# Designing a nanobody against a bacterial SDR oxidoreductase

The target is a bacterial oxidoreductase of the short-chain dehydrogenase/reductase (SDR) family, or possibly one domain of it. The binding site is a mostly helical surface that mixes charged side chains with nonpolar patches.

Target sequence: MKNNKTALITGCTSGIGKALSVKFAQEGYNLILVARNEDKLKELSNHLSQAFHIKSVFIAYALEKPEAAEYVFRRVQELDLKIAVLVNNAGFNEFGSFIKTSREKEHDMMHLHMFFVTDMMKLFLPSMLDNKQGKILNIGSTGSYISCPYDAVYAATKSYILSVSKGINAELKGTGVTITTLCPGSTKTEFAAKAGMEDTLLFKLFVMSPERVADIAYKALMKRKTAVVAGIYNKILVMSSYILPNRFVDYISKVMLGNQR

Starting nanobody: EVQLVESGGGLVQAGGSLRLSCVASGIISSLYSAAWYRQPPGNERDWVATIWLDSPTYADSVKGRFTVSRDNAKNTLYLQMNSLEPEDTATYYCWDISASIWGQGTLVTVSS

Predicted starting complex, target first:
């Protein structure tokens, strides 16, 4: 059995990435699951293979390391697999007052969101172009569009993802390869809880389940959309940022993202 | 913290029916991506059913006899088990896939 399509999914052991892994397995994709936690990877891989009768393999690696994209690419080549779908979802957040957040973690976040994602596209696009078929899904954020007090570096890296994705996608017109950016707001994820965002006003008002976000992302990817903001309230938030003065948008964002201390 | 509590297990005669419940607590759990597993005595856990949003998938051994469903308002996952056979005897576990949390299990014994 050799004709099933393969999807590679980064950050697949929690949140939206995990939900996407289940969705792709349900749709019959073989999987390459990439994350740092080997035990969680094995658990998920075993379940998806059993429940959906697909082939699933995993790669355990710390993706913020400078060599990570080459490592993943080499492992995929060693498996003699070609991928039809690349999902760049791996990420984390260093939430807090800028003067108190960790420089080291901010550098790791920049590497993971910007350098790793860029390198993954650079390494995997040639094969997709040769085959004249491929889909890349990059996970952005509403922070790709609006200022985010307490999340300034995070939002900047997600703005990078949106901008670089749109630019490369325009170059790919007519090739059979597309890049879709899915921009979620707050979700009910382990990621959000670990980042300390659970008590923010934004989380309480605009929360979506990771499965709902994944469903929107999958549909947008299959329709080859360029960029989609997940959820109606998040779309309204993004649209309002184009109309209102920056000072007002910054104030509302500060209130909505601020700790309710 | 997410916690899962299964209930509804018990002793039933072959051909009978049971409905298992899995109640999830915590703000993160939605049970939109969840599964039922079972562990027969002396054996490893076997997959029974998975639900993704509203789309269920079943193991061949239970197709047509078992139905999984979810009540979003009660944050509860159900497993309706009909036409039970002795080989369905097992401890049944609920797994919230998104949260990576297993319940403690509920024992189902099907007597011949």
């Amino acid at each position: 059995m050799k004709n099933n399509k393969t999807a590679l999914i980064t950050g697949c052991t929690s949140g939206i990435g995990k939900a996407l892994s289940v969705k792709f397995a349900q749709e019959g994709y073989n999987l390459i699951l990439v994350a740092r936690n080997e035990d969680k990877l094995k658990e998920l891989s075993n379940h998806l293979s059993q429940a959906f009768h697909i082939k699933s393999v995993f790669i355990a690696y710390a993706l913020e390391k400078p060599e990570a994209a080459e490592y993943v690419f080499r492992r995929v080549q060693e498996l003699d697999l070609k991928i039809a779908v690349l999902v760049n979802n791996a990420g984390f957040n260093e939430f807090g007052s800028f003067i108190k957040t960790s420089r080291e973690k901010e550098h790791d976040m920049m590497h993971l969101h910007m350098f790793f994602v860029t390198d993954m596209m650079k390494l995997f696009l040639p094969s997709m172009l040769d085959n004249k078929q491929g889909k890349i899904l990059n996970i952005g954020s509403t922070g790709s569009y609006i200022s985010c007090p307490y999340d300034a570096v995070y939002a900047a890296t997600k703005s990078y993802i949106l901008s670089v994705s749109k630019g490369i996608n325009a170059e790919l017109k007519g090739t059979g390869v597309t890049i879709t950016t899915l921009c979620p707001g707050s979700t009910k994820t382990e990621f959000a809880a670990k980042a300390g965002m659970e008590d923010t006003l934004l989380f309480k008002l605009f929360v979506m389940s990771p499965e709902r976000v994944a469903d929107i992302a999958y549909k947008a990817l299959m329709k080859r959309k360029t960029a989609v903001v997940a959820g109606i309230y998040n779309k309204i938030l993004v649209m309002s940022s184009y109309i209102l003065p920056n000072r007002f948008v910054d104030y509302i964002s500060k209130v909505m993202l601020g700790n309710q201390r | 913290e997410v916690q899962l509590v299964e209930s509804g297990g018990g002793l039933v005669q072959a051909g009978g029916s049971l409905r298992l419940s899995c109640v999830a607590s915590g703000i993160i759990s939605s049970l939109y991506s969840a599964a039922w597993y079972r562990q027969p005595p002396g054996n490893e856990r076997d997959w029974v059913a998975t639900i993704w949003l509203d789309s269920p998938t079943y193991a061949d051994s239970v197709k047509g006899r078992f139905t999984v469903s979810r009540d979003n308002a009660k944050n509860t996952l159900y497993l309706q088990m009909n036409s039970l056979e002795p080989e369905d005897t097992a401890t049944y576990y609920c797994w919230d896939i998104s949260a990576s949390i297993w319940g403690q299990g509920t024992l189902v014994t099907v007597s011949s």

Numbering runs sequentially along each chain, without an antibody numbering scheme. All structures and outcomes here reflect how a structure prediction model sees the interface, and none comes from an experiment. Each mutant is built from, and compared with, the incumbent, meaning the best design so far.

## 1. I28D and I97L

The nanobody's Ile28, in CDR1, rests on target Thr189. Ile97, in CDR3, touches target Lys18 and His47, and its backbone hydrogen-bonds to Lys18.

Together the changes are predicted to be very harmful. Asp28 only grazes Thr189, while Leu97 keeps the backbone bond but shifts its packing from Lys18 to target Val22. Lost nonpolar contact may be responsible, though either change could be the cause.

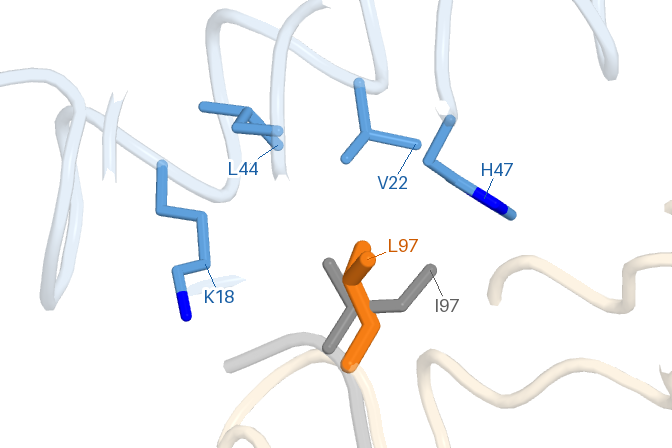
I97L beside target Lys18, Val22 and His47, with the old side chain gray, the new one orange and target residues blue. In every panel, a dashed line is a polar contact in that particular model; the text counts only contacts that most of the models share.

## 2. S33Y and W52V

Ser33, in CDR1, sits against target Glu211. Trp52, in CDR2, covers target Ala19, Val22, Lys23, Gln26, Glu211 and Ala214.

This mutant is predicted to weaken binding. Tyr33 reaches Ala19 and Val22, while Val52 touches only Val22, Gln26 and the target's Phe52. The tyrosine occupies part of the tryptophan's former patch, perhaps fitting it less well.

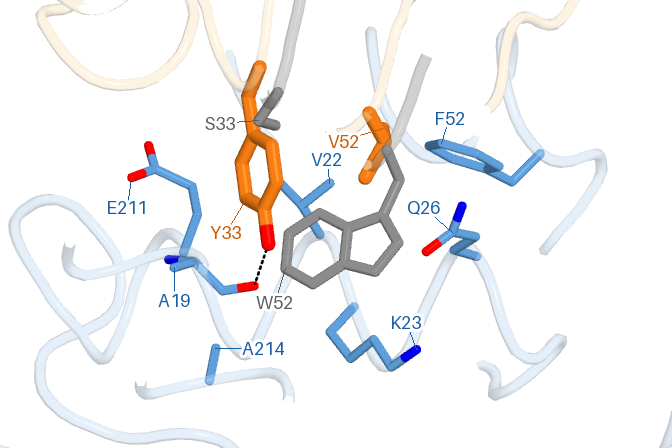
W52V and S33Y near target Ala19, Val22, Gln26 and Glu211.

## 3. Y32F and W52G

Tyr32, in CDR1, lies against target Ser209 and Glu211 and here loses its hydroxyl. Trp52 gives up the whole side chain that covers the patch around target Val22.

The pair is predicted to destabilize the complex severely, and no reliable binding arrangement emerges. Removing the tryptophan seems the likelier cause, but it is not tested alone.

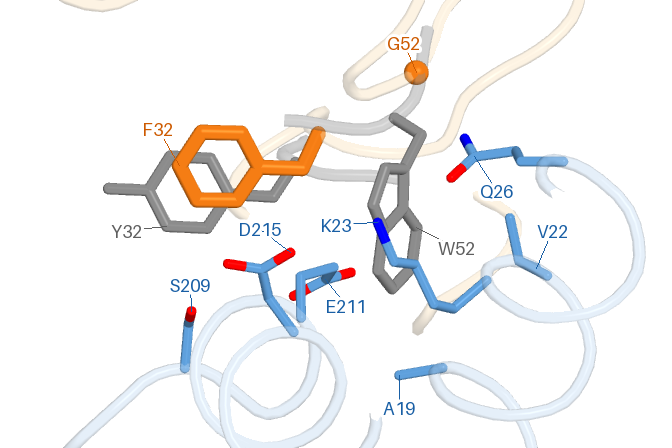
W52G and Y32F with target Val22, Gln26, Ser209 and Glu211.

## 4. S30G and S33L

In CDR1, Ser30 only brushes target Ser209 and Glu211, while Ser33 contacts Glu211.

The changes are predicted to impair binding. Gly30 makes no lasting contact, and Leu33 adds target Val22. Extra contact evidently guarantees nothing: leucine may crowd this spot, or glycine may loosen the loop.

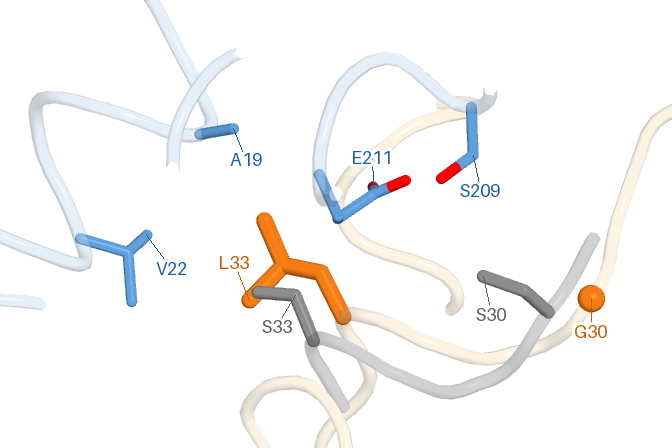
S33L and S30G near target Val22, Ser209 and Glu211.

## 5. W95L

Trp95, in CDR3, lies against target Glu43 and His47.

Replacing it is predicted to weaken binding sharply. Leu95 hardly reaches Glu43, and both it and the nanobody's Thr50 lose their packing against His47. A broad, flat ring probably supports this region in a way leucine cannot.

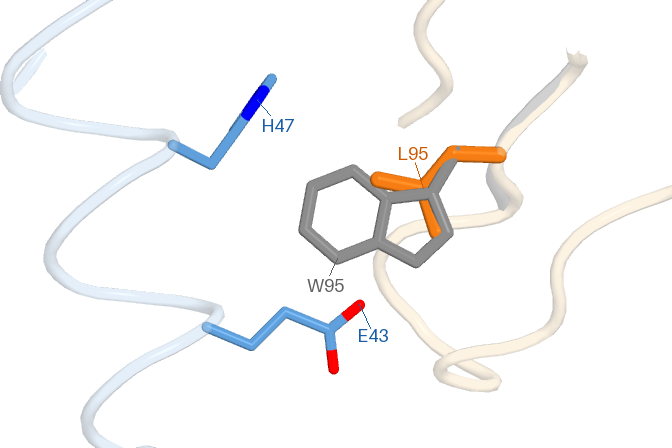
W95L beside target Glu43 and His47.

## 6. S98D

Ser98, in CDR3, hydrogen-bonds to target Glu211.

Aspartate here is predicted to be harmful. Its backbone bonds to target Lys18, but its negative side chain sits near Glu211. Trading a hydrogen bond for repulsion plausibly explains the result.

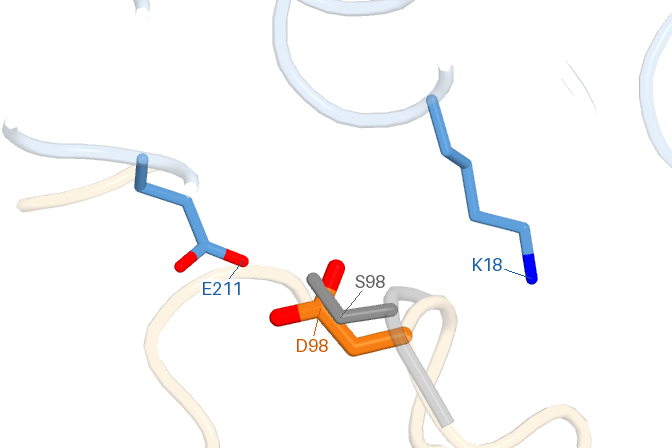
S98D with target Lys18 and Glu211.

## 7. W52F

Trp52, which spans the patch from target Ala19 to Ala214, becomes a smaller aromatic residue.

The change is predicted to improve binding, and this mutant becomes the incumbent. The new phenylalanine keeps the old contacts except Ala214, and the nanobody's Trp47 gains a backbone hydrogen bond with target Gln50. The smaller ring may let the surfaces settle together more comfortably.

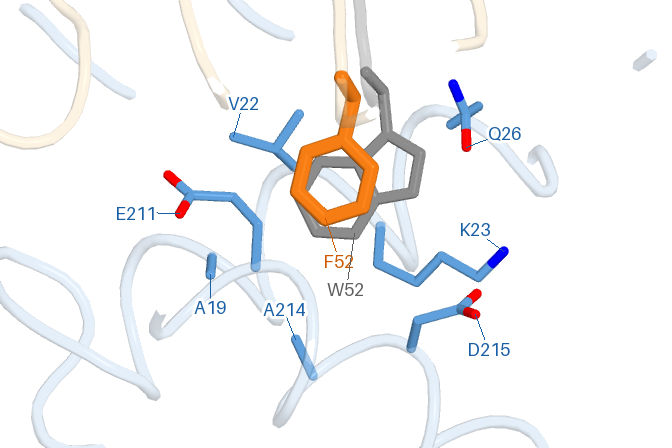
W52F against target Ala19, Val22, Lys23, Gln26 and Glu211.

## 8. Y32W and T57S

Tyr32 contacts target Ser209 and Glu211, and Thr57, in CDR2, rests on the target's Phe52.

The combination is predicted to destabilize the complex. Trp32 finds no new partners, while Ser57 nearly loses touch with the target's ring. Threonine's missing methyl group may matter, as may tryptophan's bulk.

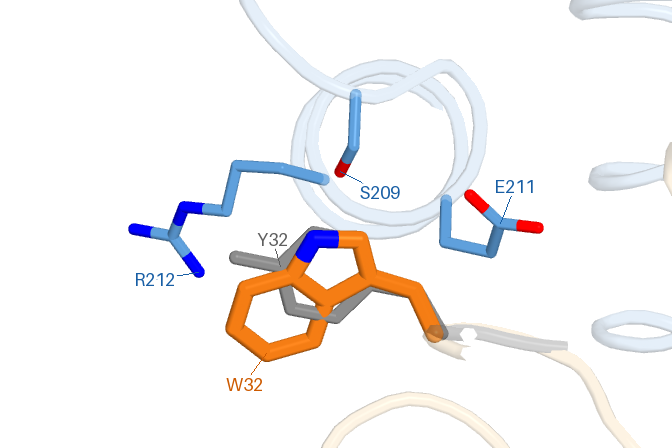
Y32W beside target Ser209, Glu211 and Arg212.

## 9. S55K and S100D

Ser55, in CDR2, skims target Gln26. Ser100, in CDR3, hydrogen-bonds to target Lys18.

These changes are predicted to strengthen binding, and both are carried forward. Lys55 lies against Gln26, and Asp100 forms salt bridges with target Lys18 and Lys40, despite approaching the like-charged Glu43. Either the added packing or the charge pairing could supply the gain.

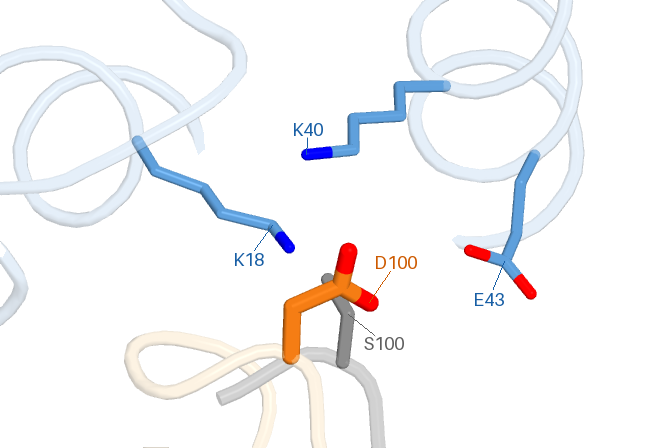
S100D among target Lys18, Lys40 and Glu43.

## 10. Y32D and I97M

Tyr32 sits on target Ser209 and Glu211, while Ile97 touches target Lys18 and His47.

The pair is predicted to be harmless but offers no gain, so the incumbent stays. Asp32 hydrogen-bonds to Ser209, possibly offsetting repulsion from Glu211. Met97 loses packing against Lys18 but preserves the backbone bond to it and the His47 contact.

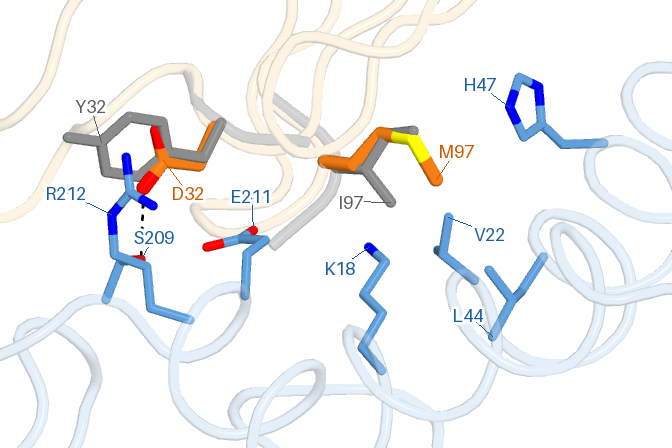
I97M and Y32D with target Lys18, His47, Ser209 and Glu211.

## 11. F52V

The nanobody's Phe52 covers target Ala19, Val22, Lys23, Gln26 and Glu211.

Valine is predicted to leave binding about the same, and is not adopted. It retains Val22 and Gln26, and the nanobody's Thr57 gains a hydrogen bond to the backbone of target Ala51. Modest nonpolar bulk apparently suffices. This casts suspicion on S33Y in mutant 2, although the backgrounds differ.

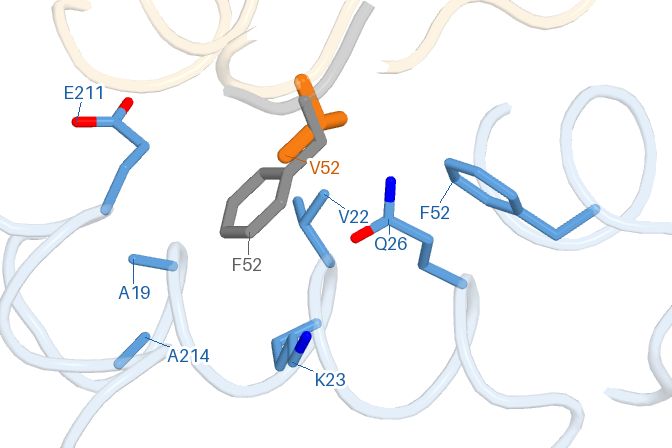
F52V near target Val22, Lys23 and Gln26.

## 12. F52G and D100E

The nanobody's Phe52 sits over target Val22 and its neighbors, while Asp100 pairs with target Lys18 and Lys40.

This mutant is predicted to impair binding drastically, and the model cannot place it with confidence. Both mutants with Gly52 behave this way, suggesting that the position needs a side chain, though each carries a second change.

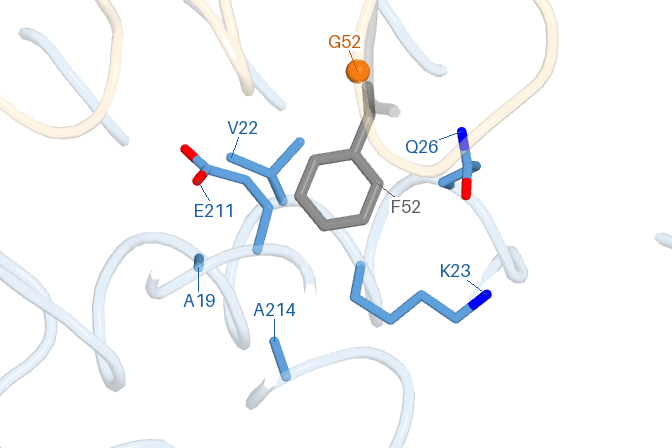
F52G laid onto the earlier design's pose, with target Ala19, Val22, Lys23 and Gln26.

## 13. I28G and S98I

In the incumbent, Ile28 touches target Lys188 and Thr189, and Ser98 hydrogen-bonds to target Glu211.

The pair is predicted to be helpful and joins the incumbent. Gly28 has no stable contact, but Ile98 nestles against target Lys18, Ala19, Pro210 and Glu211. The nanobody's Phe52 and Thr57 gain hydrogen bonds with target Gln26 and Ala51, respectively, while Asp100 loses its bridge to Lys40. Better filling at position 98 is a plausible explanation, though glycine may contribute.

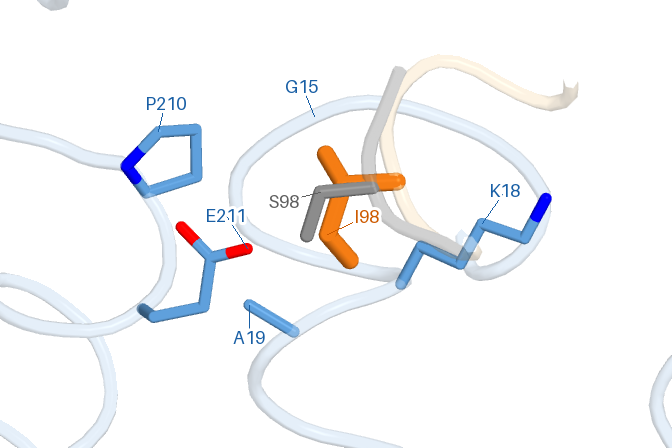
S98I among target Lys18, Ala19, Pro210 and Glu211.

## 14. Y32H and S33T

Tyr32 touches target Ser209 and Glu211. Ser33 also contacts Glu211, now with a backbone hydrogen bond.

The changes are predicted to be roughly neutral and are not kept. His32 loses Ser209, whereas Thr33 adds target Val22 and further hydrogen bonding to Glu211. The gains and losses may cancel.

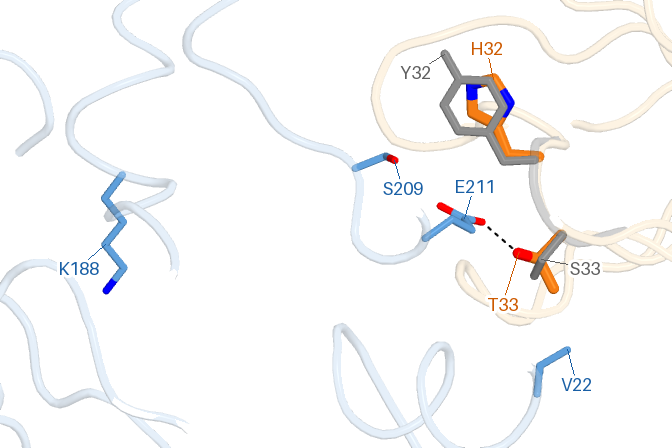
S33T and Y32H near target Val22, Ser209 and Glu211.

## 15. S33D and I98L

Ser33 bonds through its backbone to target Glu211, and Ile98 contacts target Lys18, Ala19, Pro210 and Glu211.

This mutant is predicted to weaken binding greatly. Asp33 loses the backbone bond and brings negative charge beside Glu211. Leu98 shifts toward target Gly15, leaving Ala19 and Glu211. Repulsion and poorer fit could both contribute.

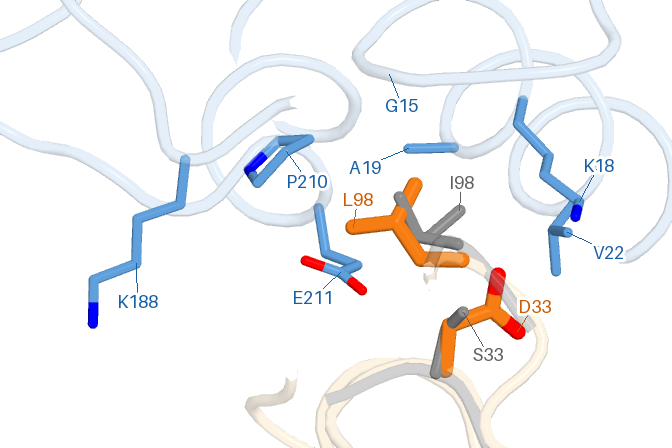
I98L and S33D with target Gly15, Lys18, Pro210 and Glu211.

## The resulting design

Mutant 13 is the best overall. It carries I28G, W52F, S55K, S98I and S100D, has a confidently modelled interface, and is predicted to bind far better than the starting nanobody.

Final sequence: EVQLVESGGGLVQAGGSLRLSCVASGIGSSLYSAAWYRQPPGNERDWVATIFLDKPTYADSVKGRFTVSRDNAKNTLYLQMNSLEPEDTATYYCWDIIADIWGQGTLVTVSS

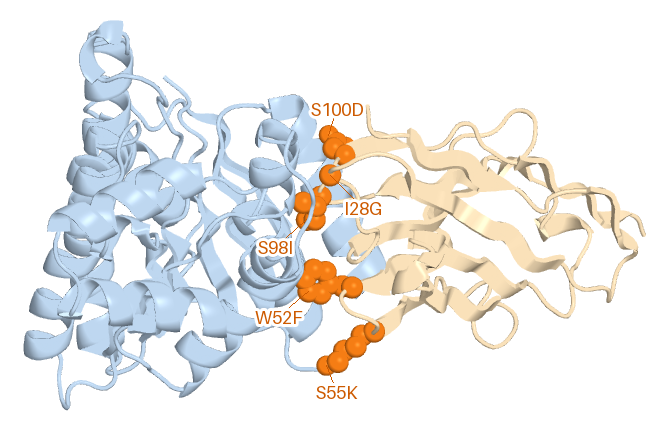
The final complex, with the target pale blue, the nanobody pale orange and side chains that differ from the start as orange spheres.

## What this target wants

The predictions favor a nanobody that surrounds target His47 with Trp95, Ile97 and the hydrogen-bonding Tyr37 and Thr50. Position 52 needs a nonpolar side chain over target Val22 and Gln26: phenylalanine beats tryptophan, and valine does about as well as phenylalanine.

Beside target Glu211, the models favor a small hydroxyl-bearing residue at position 33 and isoleucine at 98, while position 32 is more tolerant. Lys55 and Asp100 are favored as a pair, although Asp100's salt bridges do not persist in the final model.

The predictions argue against leucine at 95, glycine at 52, aspartate at 98, and bulk or negative charge at 33. The warnings for positions 33 and 52 rest on paired changes and are therefore less certain.